# Side-chain replacements in a minibinder against a Deinococcus nucleotidyltransferase

The starting design was a helical minibinder of 64 residues, modelled against a nucleotidyltransferase from Deinococcus. All structures and binding effects described here were inferred by computation, and none was observed in an experiment.

Target sequence, possibly a single domain of the protein: MTFPAQLPEAASAHPFPLVFATVSGAHLYGFPSPDSDWDLRGVHVLPLARVLGLDAGEETHSLTRDDGQVELDLVTHDVRKFTALLLKRNGYVLEQLLSPLVVQTTPAHAELVTLVPGTLTRHHAHHYLGFTRNQWALLEKEDKPRVKPLLYAFRTVLTGLHLLRTGEVEPNLEVLNAEARLPFLTDLIALKREGREGEPLPESPAVYRAEHLRLVRELEEAREASHLPNAVPEGVSRVVSDWVVRVRVAGGGTER

Starting binder sequence: SKVKEILTEFLETGVSEALKFYTPESLKIFKENPDYFVKNPPQARIVLKQMGLSEEEIEKAIKE

Structure prediction before any mutation:
């Protein structure tokens, strides 16, 4: 995968050591427009002084940069905050961790990836149900409905369905639609890719409502039928916690 | 599959520098999910790359 040079440059310039930096957003979901920004996401390691001392640092680092050629939106979380969100069934950080669009990686990143199967629960469905419903509500409130919220609504419900049915995390809507076989999604993905971030929806949201409601019901049913456990096992949570400590001690022990 | 065989061999032999940082407890979770990376090729790439495989070697392993 080839990224704009601004992405590895921003990762290299990060004020703290990175565990990983990956691309999220439309490029990951499969419907980037020519004017889409680049969502760079990842995990950094605050030094021990910023965690244990009296001057507690912010756990999230953000940078927005637009050089006229590339619009970059970088957000990273400290290793403790990231893993707390991961263990709270946050699908957003799960997808960032597992993104195949890897800008920077370390052995610690790969180790955390190997722990992911132990962290998956049927209650991850709550994350996807909440997000698909919120995106649908946004779509219905817009005076001039856009393609993007529609695609986000279908992406999230289909990602959730795939996870609960198979244990696999698939964030790309085009890949998901190979199984879902919804022709309007194929058409709207193409429209979004050829258009702009604000591309108008060519039909009323009402045209798609019944299909979205069907998938929401299927996701609710998939949660009930899932073989995924109800909770992260205590042993797995302890291993993730120990991973955080090991990563922080290794990275934070070289304070400069 | 070939991915499963490669990962199992690395876990048993400990050849990769990346595996030096794993604990017995994290390796146990990895070993307890033997088919996960077969079913999730993009995540397998992340792990195999850190074990030192080239992109060509990874693609061949995933296909086989």

The binder sat mainly on a target helix running from about Pro107 to Pro117. From binder helix 3, Ile29 lay against target Leu115, Val236 and Val239, Phe30 and Phe37 met target Thr114, and Asn33 and Tyr36 touched target Pro117. From helix 4, Gln43, Ile46 and Val47 gathered around target Val113. Binder Tyr22 and Ser26 hydrogen-bonded to target Glu111, and the backbone of binder Phe21 to target Arg246.

Each trial altered the incumbent, meaning the best design up to that point. All replacements were in the binder.

## Trial 1: p.Glu25Lys, p.Gln43Glu and p.Val47Ile

Together, p.Glu25Lys, p.Gln43Glu and p.Val47Ile were strongly disfavored by the calculation. In the starting design, Glu25 had grazed target Val239, Gln43 had rested on target Leu98 and Val113, and Val47 on target Val113 and Thr114. The variant could not be placed reliably, so its contacts were unknown. A carboxylate at position 43 may have been costly to bury among nonpolar groups, but the charge reversal at 25 or the added bulk at 47 could also have mattered. The starting design remained the incumbent.

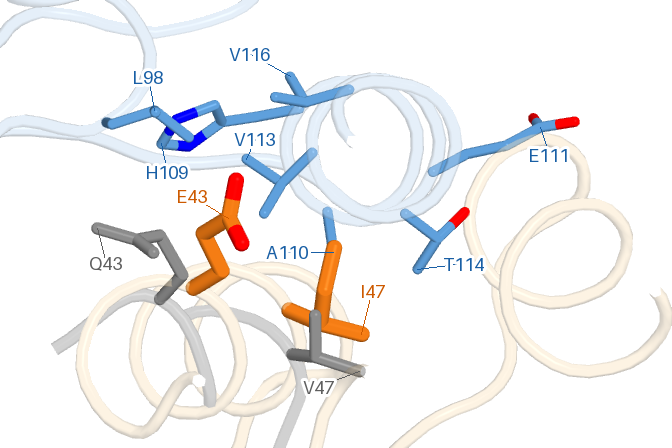
The replacements p.Gln43Glu and p.Val47Ile are laid onto the earlier pose near target Leu98, Val113 and Thr114, with old side chains gray, new ones orange and target residues blue. Each close-up shows one of several predicted models, with close polar atoms joined by dashes; the discussion ignores those that don't recur across predictions.

## Trial 2: p.Tyr22Phe

Predicted binding was weaker with p.Tyr22Phe, which was not kept. Tyr22, in the loop after helix 2, had leaned on target Glu111 and hydrogen-bonded to its backbone. Phenylalanine, which lacks the hydroxyl, still touched Glu111 and also reached target Thr114, while binder Phe21 picked up target Pro107. The hydrogen bond was gone, however, and in this setting the extra packing apparently did not repay the loss.

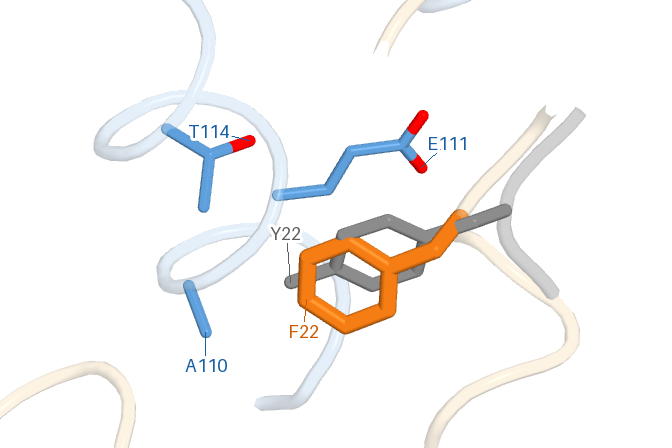
The replacement p.Tyr22Phe is shown beside target Ala110, Glu111 and Thr114.

## Trial 3: p.Phe30Leu, p.Tyr36Asp and p.Gln50Ile

The combination of p.Phe30Leu, p.Tyr36Asp and p.Gln50Ile was predicted to weaken binding, and the incumbent stood. Leu30 and Asp36 retained their respective target partners, Thr114 and Pro117. In helix 4, Ile50 kept the glutamine's contacts and added target Thr105. Helix 2 gained contacts around target Pro107, but binder Ile29 came away from target Leu115, Val236 and Val239. Removing aromatic bulk from helix 3 may have unseated it from that hydrophobic patch, though no replacement could be singled out.

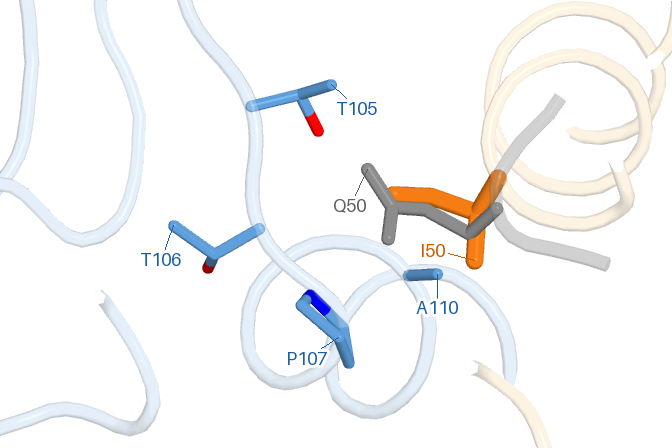
The replacement p.Gln50Ile is shown with target Thr105, Thr106, Pro107 and Ala110.

## Trial 4: p.Tyr22Phe, p.Thr23Ser and p.Ile46Phe

The calculation disfavored p.Tyr22Phe, p.Thr23Ser and p.Ile46Phe as a set, so none was carried forward. In the incumbent, loop residues Tyr22 and Thr23 met target Glu111 and Arg246 respectively, and Ile46 nestled among target Val102, His109, Ala110 and Val113. No dependable pose emerged for the variant. A rigid phenyl ring might have crowded the space around position 46, but its effect could not be separated from the loop changes.

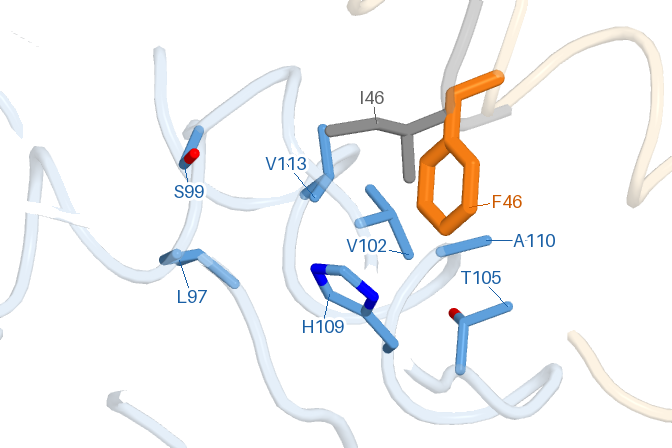
The replacement p.Ile46Phe appears among target Val102, His109, Ala110 and Val113.

## Trial 5: p.Ile6Val

Predicted binding was much stronger with p.Ile6Val, and this variant became the incumbent. Position 6 lay in helix 1, where neither isoleucine nor valine kept a stable contact with the target. Elsewhere, binder Phe21 gained packing against target Glu111 and Arg246. Trimming one carbon may have let the binder's helices settle differently and present that ring better, although the contacts did not establish such a link.

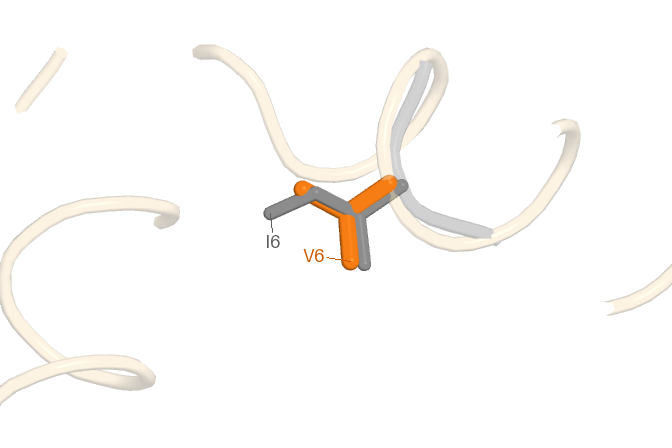
The replacement p.Ile6Val is shown with no target residue close enough to draw.

## Trial 6: p.Pro34Leu

The replacement p.Pro34Leu was favored by the calculation and joined Val6 in the incumbent. Neither residue at this helix 3 position engaged the target steadily, but binder Ala18 now touched target Pro107. Proline restricts the backbone and lacks an amide hydrogen, whereas leucine fits readily into helices. An effect on the shape or stability of helix 3 was therefore a plausible explanation.

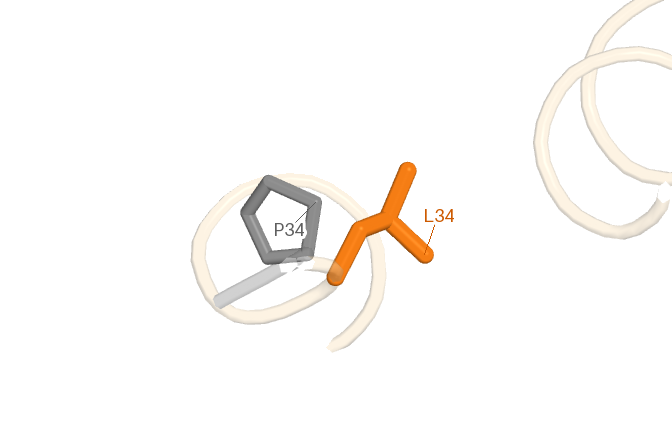
The replacement p.Pro34Leu appears without target residues, none being near enough to draw.

## Trial 7: p.Phe21Ala, p.Tyr22Ser and p.Asn33Ser

Making p.Phe21Ala, p.Tyr22Ser and p.Asn33Ser at once was predicted to weaken binding greatly, and the variant was dropped. Phe21, in helix 2, had spread across target Ala108, Glu111, Arg246 and Val247, with its backbone hydrogen-bonded to Arg246. Alanine merely brushed that arginine. Ser22 formed a hydrogen bond to target Glu111 but lacked the tyrosine's packing, while Ser33 stayed on target Pro117. Among other shifts, binder Ile46 lost target Val102. Removal of the neighboring aromatic rings seemed the likeliest cause, since small side chains cannot cover the same surface, but the change at 33 may have contributed.

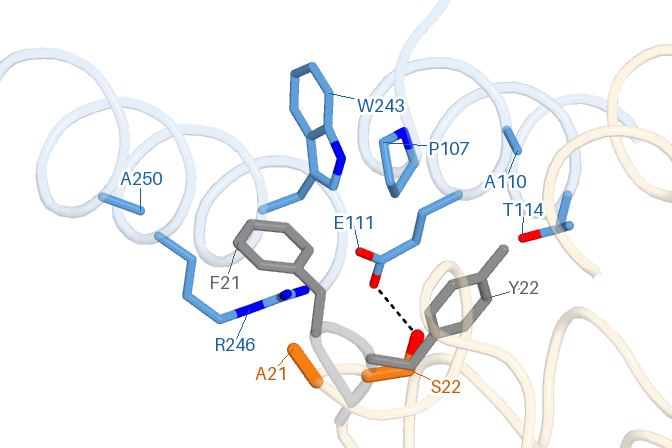
The replacements p.Phe21Ala and p.Tyr22Ser are shown near target Pro107, Glu111, Thr114 and Arg246.

## Trial 8: p.Gln43Tyr

With p.Gln43Tyr, predicted binding was much weaker, so glutamine stayed. In the incumbent, Gln43 lay against target Leu98 and Val113 and hydrogen-bonded to the Leu98 backbone. Tyrosine still touched Leu98 but reached over to target Val169, packing there and bonding to that backbone instead. Binder Ala18 also lost target Pro107, although binder Phe37 and Lys49 gained contacts. The slender amide probably suited this site better than a bulky ring, and a hydrogen bond in a new place was apparently no substitute.

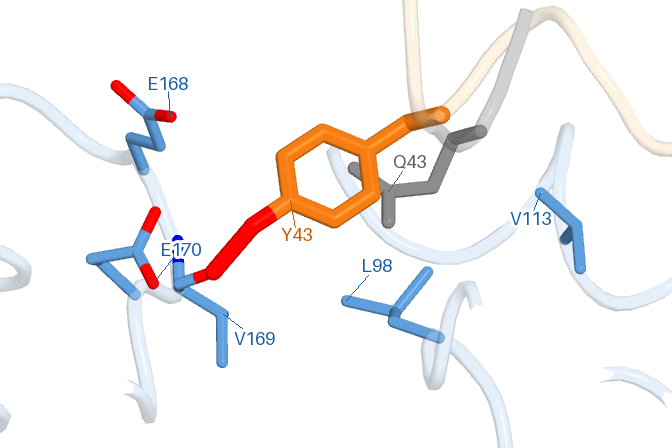
The replacement p.Gln43Tyr is shown with target Leu98, Val113 and Val169.

## Trial 9: p.Asn33Ile

The calculation strongly disfavored p.Asn33Ile, leaving the incumbent unchanged. Asn33, in helix 3, had rested against target Pro117, and the variant had no trustworthy pose to compare with it. A nonpolar residue might seem a natural partner for proline, but isoleucine branches close to the backbone and tolerates fewer conformations than asparagine. It may have distorted the binder locally.

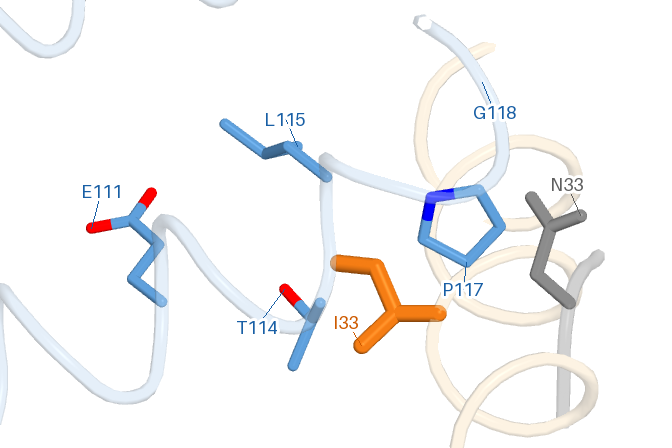
The replacement p.Asn33Ile is laid onto the earlier pose near target Thr114, Leu115 and Pro117.

## Trial 10: p.Val15Lys, p.Tyr22Phe and p.Thr23Ser

The combination of p.Val15Lys, p.Tyr22Phe and p.Thr23Ser was predicted to strengthen binding, and all three loop replacements entered the incumbent. Position 15 had no lasting target contact before or after. Phe22 gave up the tyrosine's hydrogen bond but lay across target Ala110, Glu111 and Thr114. Where Thr23 had leaned on target Arg246, Ser23 hydrogen-bonded through its backbone to target Glu111. Binder Phe21 traded packing on target Arg246 for target Pro107, and binder Glu25 settled against target Val239.

The new backbone bond may have compensated for the missing hydroxyl. Yet Phe22 had been disfavored alone in trial 2, and with Ser23 and Phe46 in trial 4. Because Val6, Leu34 and Lys15 were now present too, the gain could not be assigned to one replacement.

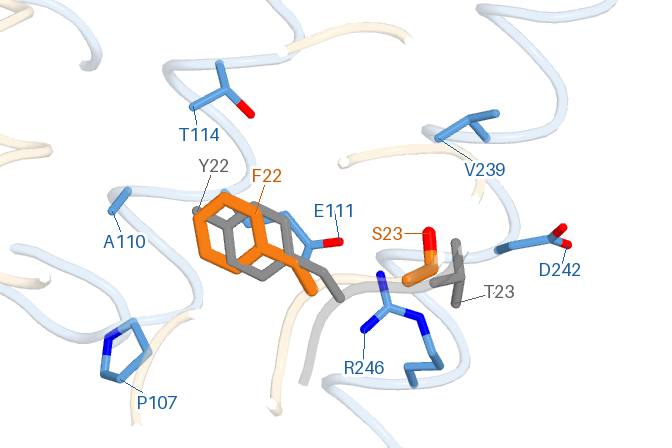
The replacements p.Tyr22Phe and p.Thr23Ser appear beside target Ala110, Glu111, Thr114 and Arg246.

## Trial 11: p.Ser23Tyr

The replacement p.Ser23Tyr was disfavored by the calculation, and serine was retained. Tyrosine preserved the backbone hydrogen bond to target Glu111 and added packing on target Asp242 and Arg246, but binder Phe21 lost its contact with Glu111. Covering charged, well-hydrated groups with a ring may have offered too little to offset the disturbance nearby.

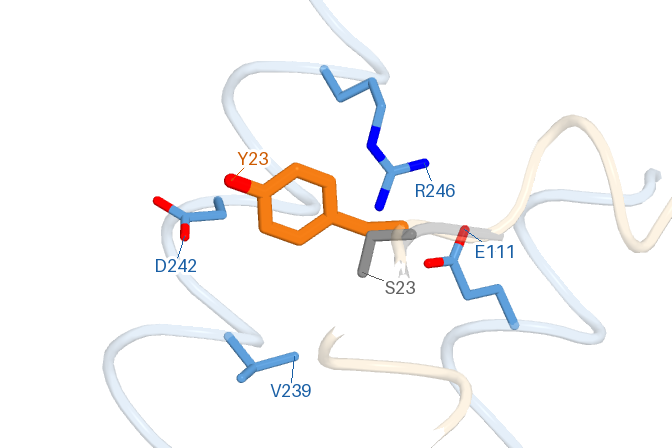
The replacement p.Ser23Tyr is shown with target Glu111, Val239, Asp242 and Arg246.

## Trial 12: p.Asn33Met, p.Gln43Glu and p.Ile46Val

Predicted binding was far weaker after p.Asn33Met, p.Gln43Glu and p.Ile46Val, and the set was discarded. Asn33 had touched target Pro117, Gln43 had bonded to the target Leu98 backbone, and Ile46 had met target Val102, His109 and Val113. The variant's placement was too uncertain to show what became of these contacts. Charged glutamate cannot donate a side-chain hydrogen bond as glutamine can, valine fills less space than isoleucine, and methionine lacks asparagine's amide. Any of these differences might have contributed.

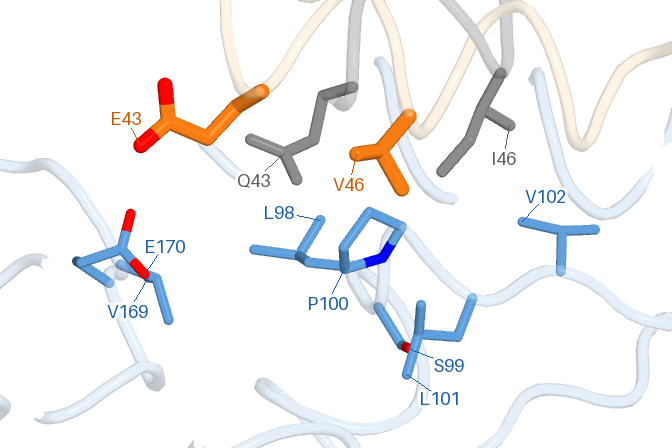
The replacements p.Ile46Val and p.Gln43Glu are laid onto the earlier pose near target Leu98, Pro100 and Val102.

## Trial 13: p.Gln43Asp

On its own, p.Gln43Asp was predicted to weaken binding and was not adopted. The shorter aspartate still touched target Leu98 but lost both the bond to its backbone and the contact with target Val113. Binder Ile46 and Val47 gained packing on Leu98 and Val113 respectively, while binder Phe21 parted from target Glu111. Taken with the tyrosine and glutamate variants, this suggested that the site suited a neutral hydrogen-bond donor of glutamine's length.

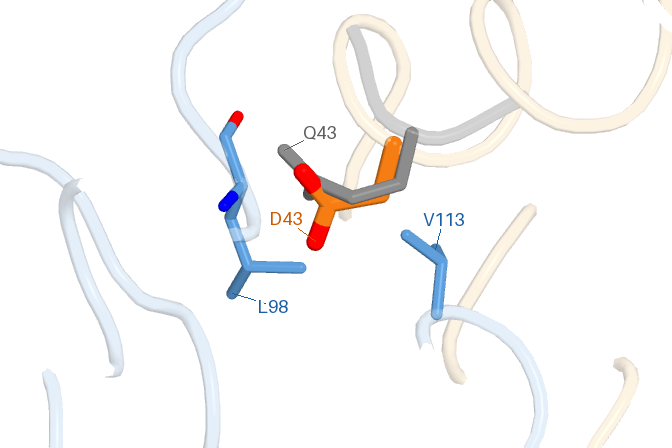
The replacement p.Gln43Asp is shown beside target Leu98 and Val113.

## Trial 14: p.Ser26Arg, p.Ile29Trp and p.Tyr36Phe

The helix 3 replacements p.Ser26Arg, p.Ile29Trp and p.Tyr36Phe were heavily disfavored by the calculation, so the incumbent held. Arg26 exchanged serine's hydrogen bond to target Glu111 for bonds to target Thr114. Trp29 also met Thr114, abandoning the isoleucine's place on target Leu115, Val236 and Val239. Phe36 kept target Pro117 and added Thr114. Meanwhile, binder Glu25, Asn33 and Phe37 lost target Val239, Pro117 and Val113 respectively. The larger side chains may have displaced helix 3, a cost that new contacts between binder Gln50 and target Thr105 apparently did not cover.

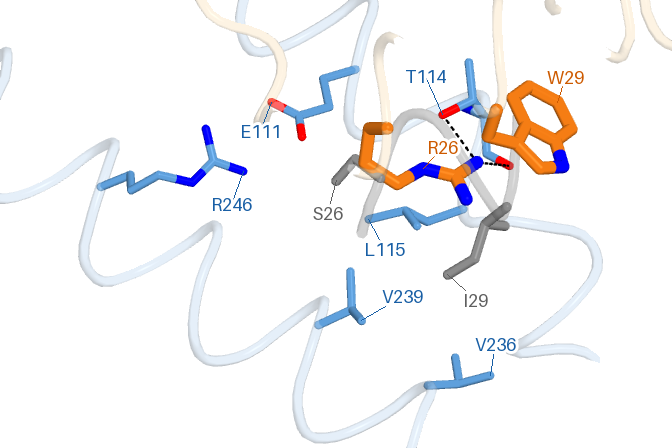
The replacements p.Ser26Arg and p.Ile29Trp appear with target Glu111, Thr114, Leu115, Val236 and Val239.

## Trial 15: p.Ala18Lys

With p.Ala18Lys, predicted binding was weaker, and alanine was kept. Ala18, in helix 2, had sat against target Pro107, whereas lysine found no steady partner. Binder Phe37 gained target Pro117, but binder Phe21 lost target Ala108, Glu111 and Val247. A long, charged side chain probably fitted poorly where a methyl group had sufficed, shifting the aromatic ring one helical turn away.

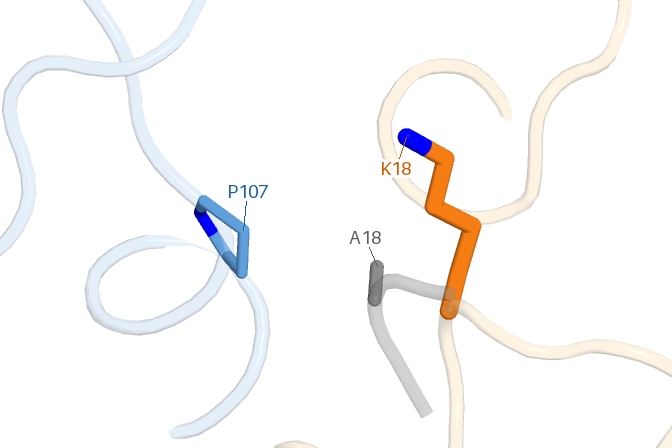
The replacement p.Ala18Lys is shown next to target Pro107.

## The resulting design and what the target wants

The best design overall came from trial 10 and carried p.Ile6Val, p.Val15Lys, p.Tyr22Phe, p.Thr23Ser and p.Pro34Leu. Its predicted binding was much stronger than that of the starting design, and its interface was modelled with confidence.

Final binder sequence: SKVKEVLTEFLETGKSEALKFFSPESLKIFKENLDYFVKNPPQARIVLKQMGLSEEEIEKAIKE

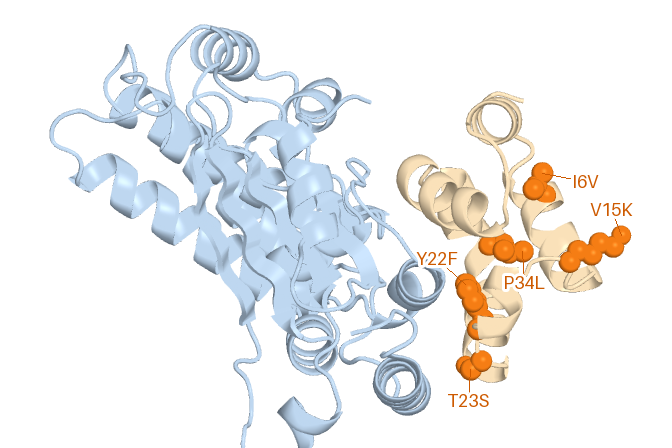
The whole final complex is shown with the target pale blue, the binder pale orange and the side chains that differ from the start as orange spheres.

The predictions favored a small residue at binder position 18 against target Pro107, and aromatic rings at 21 and 22 around target Glu111. Packing between Phe21 and that glutamate appeared with one large improvement and disappeared in several disfavored variants. Serines at 23 and 26 hydrogen-bonded to the same glutamate, the former through its backbone. Phenylalanine was preferred to tyrosine at 22 only in company with other changes.

Along helices 3 and 4, the favored designs kept Ile29 on target Leu115, Val236 and Val239, aromatics at 30, 36 and 37, and aliphatic side chains at 46 and 47, although none of these was tested alone. Single replacements gave firmer support to Asn33 beside target Pro117 and to the neutral amide of Gln43 at the target Leu98 backbone. Away from the interface, binder Val6 and Leu34 were each favored, perhaps through their effect on the fold.

The predictions argued against acidic or bulky residues at 43, isoleucine at 33, lysine at 18 and tyrosine at 23, and against combinations that shrank 21 and 22 or enlarged 26 and 29. Overall, they favored a close fit along the target helix over larger side chains reaching for new contacts.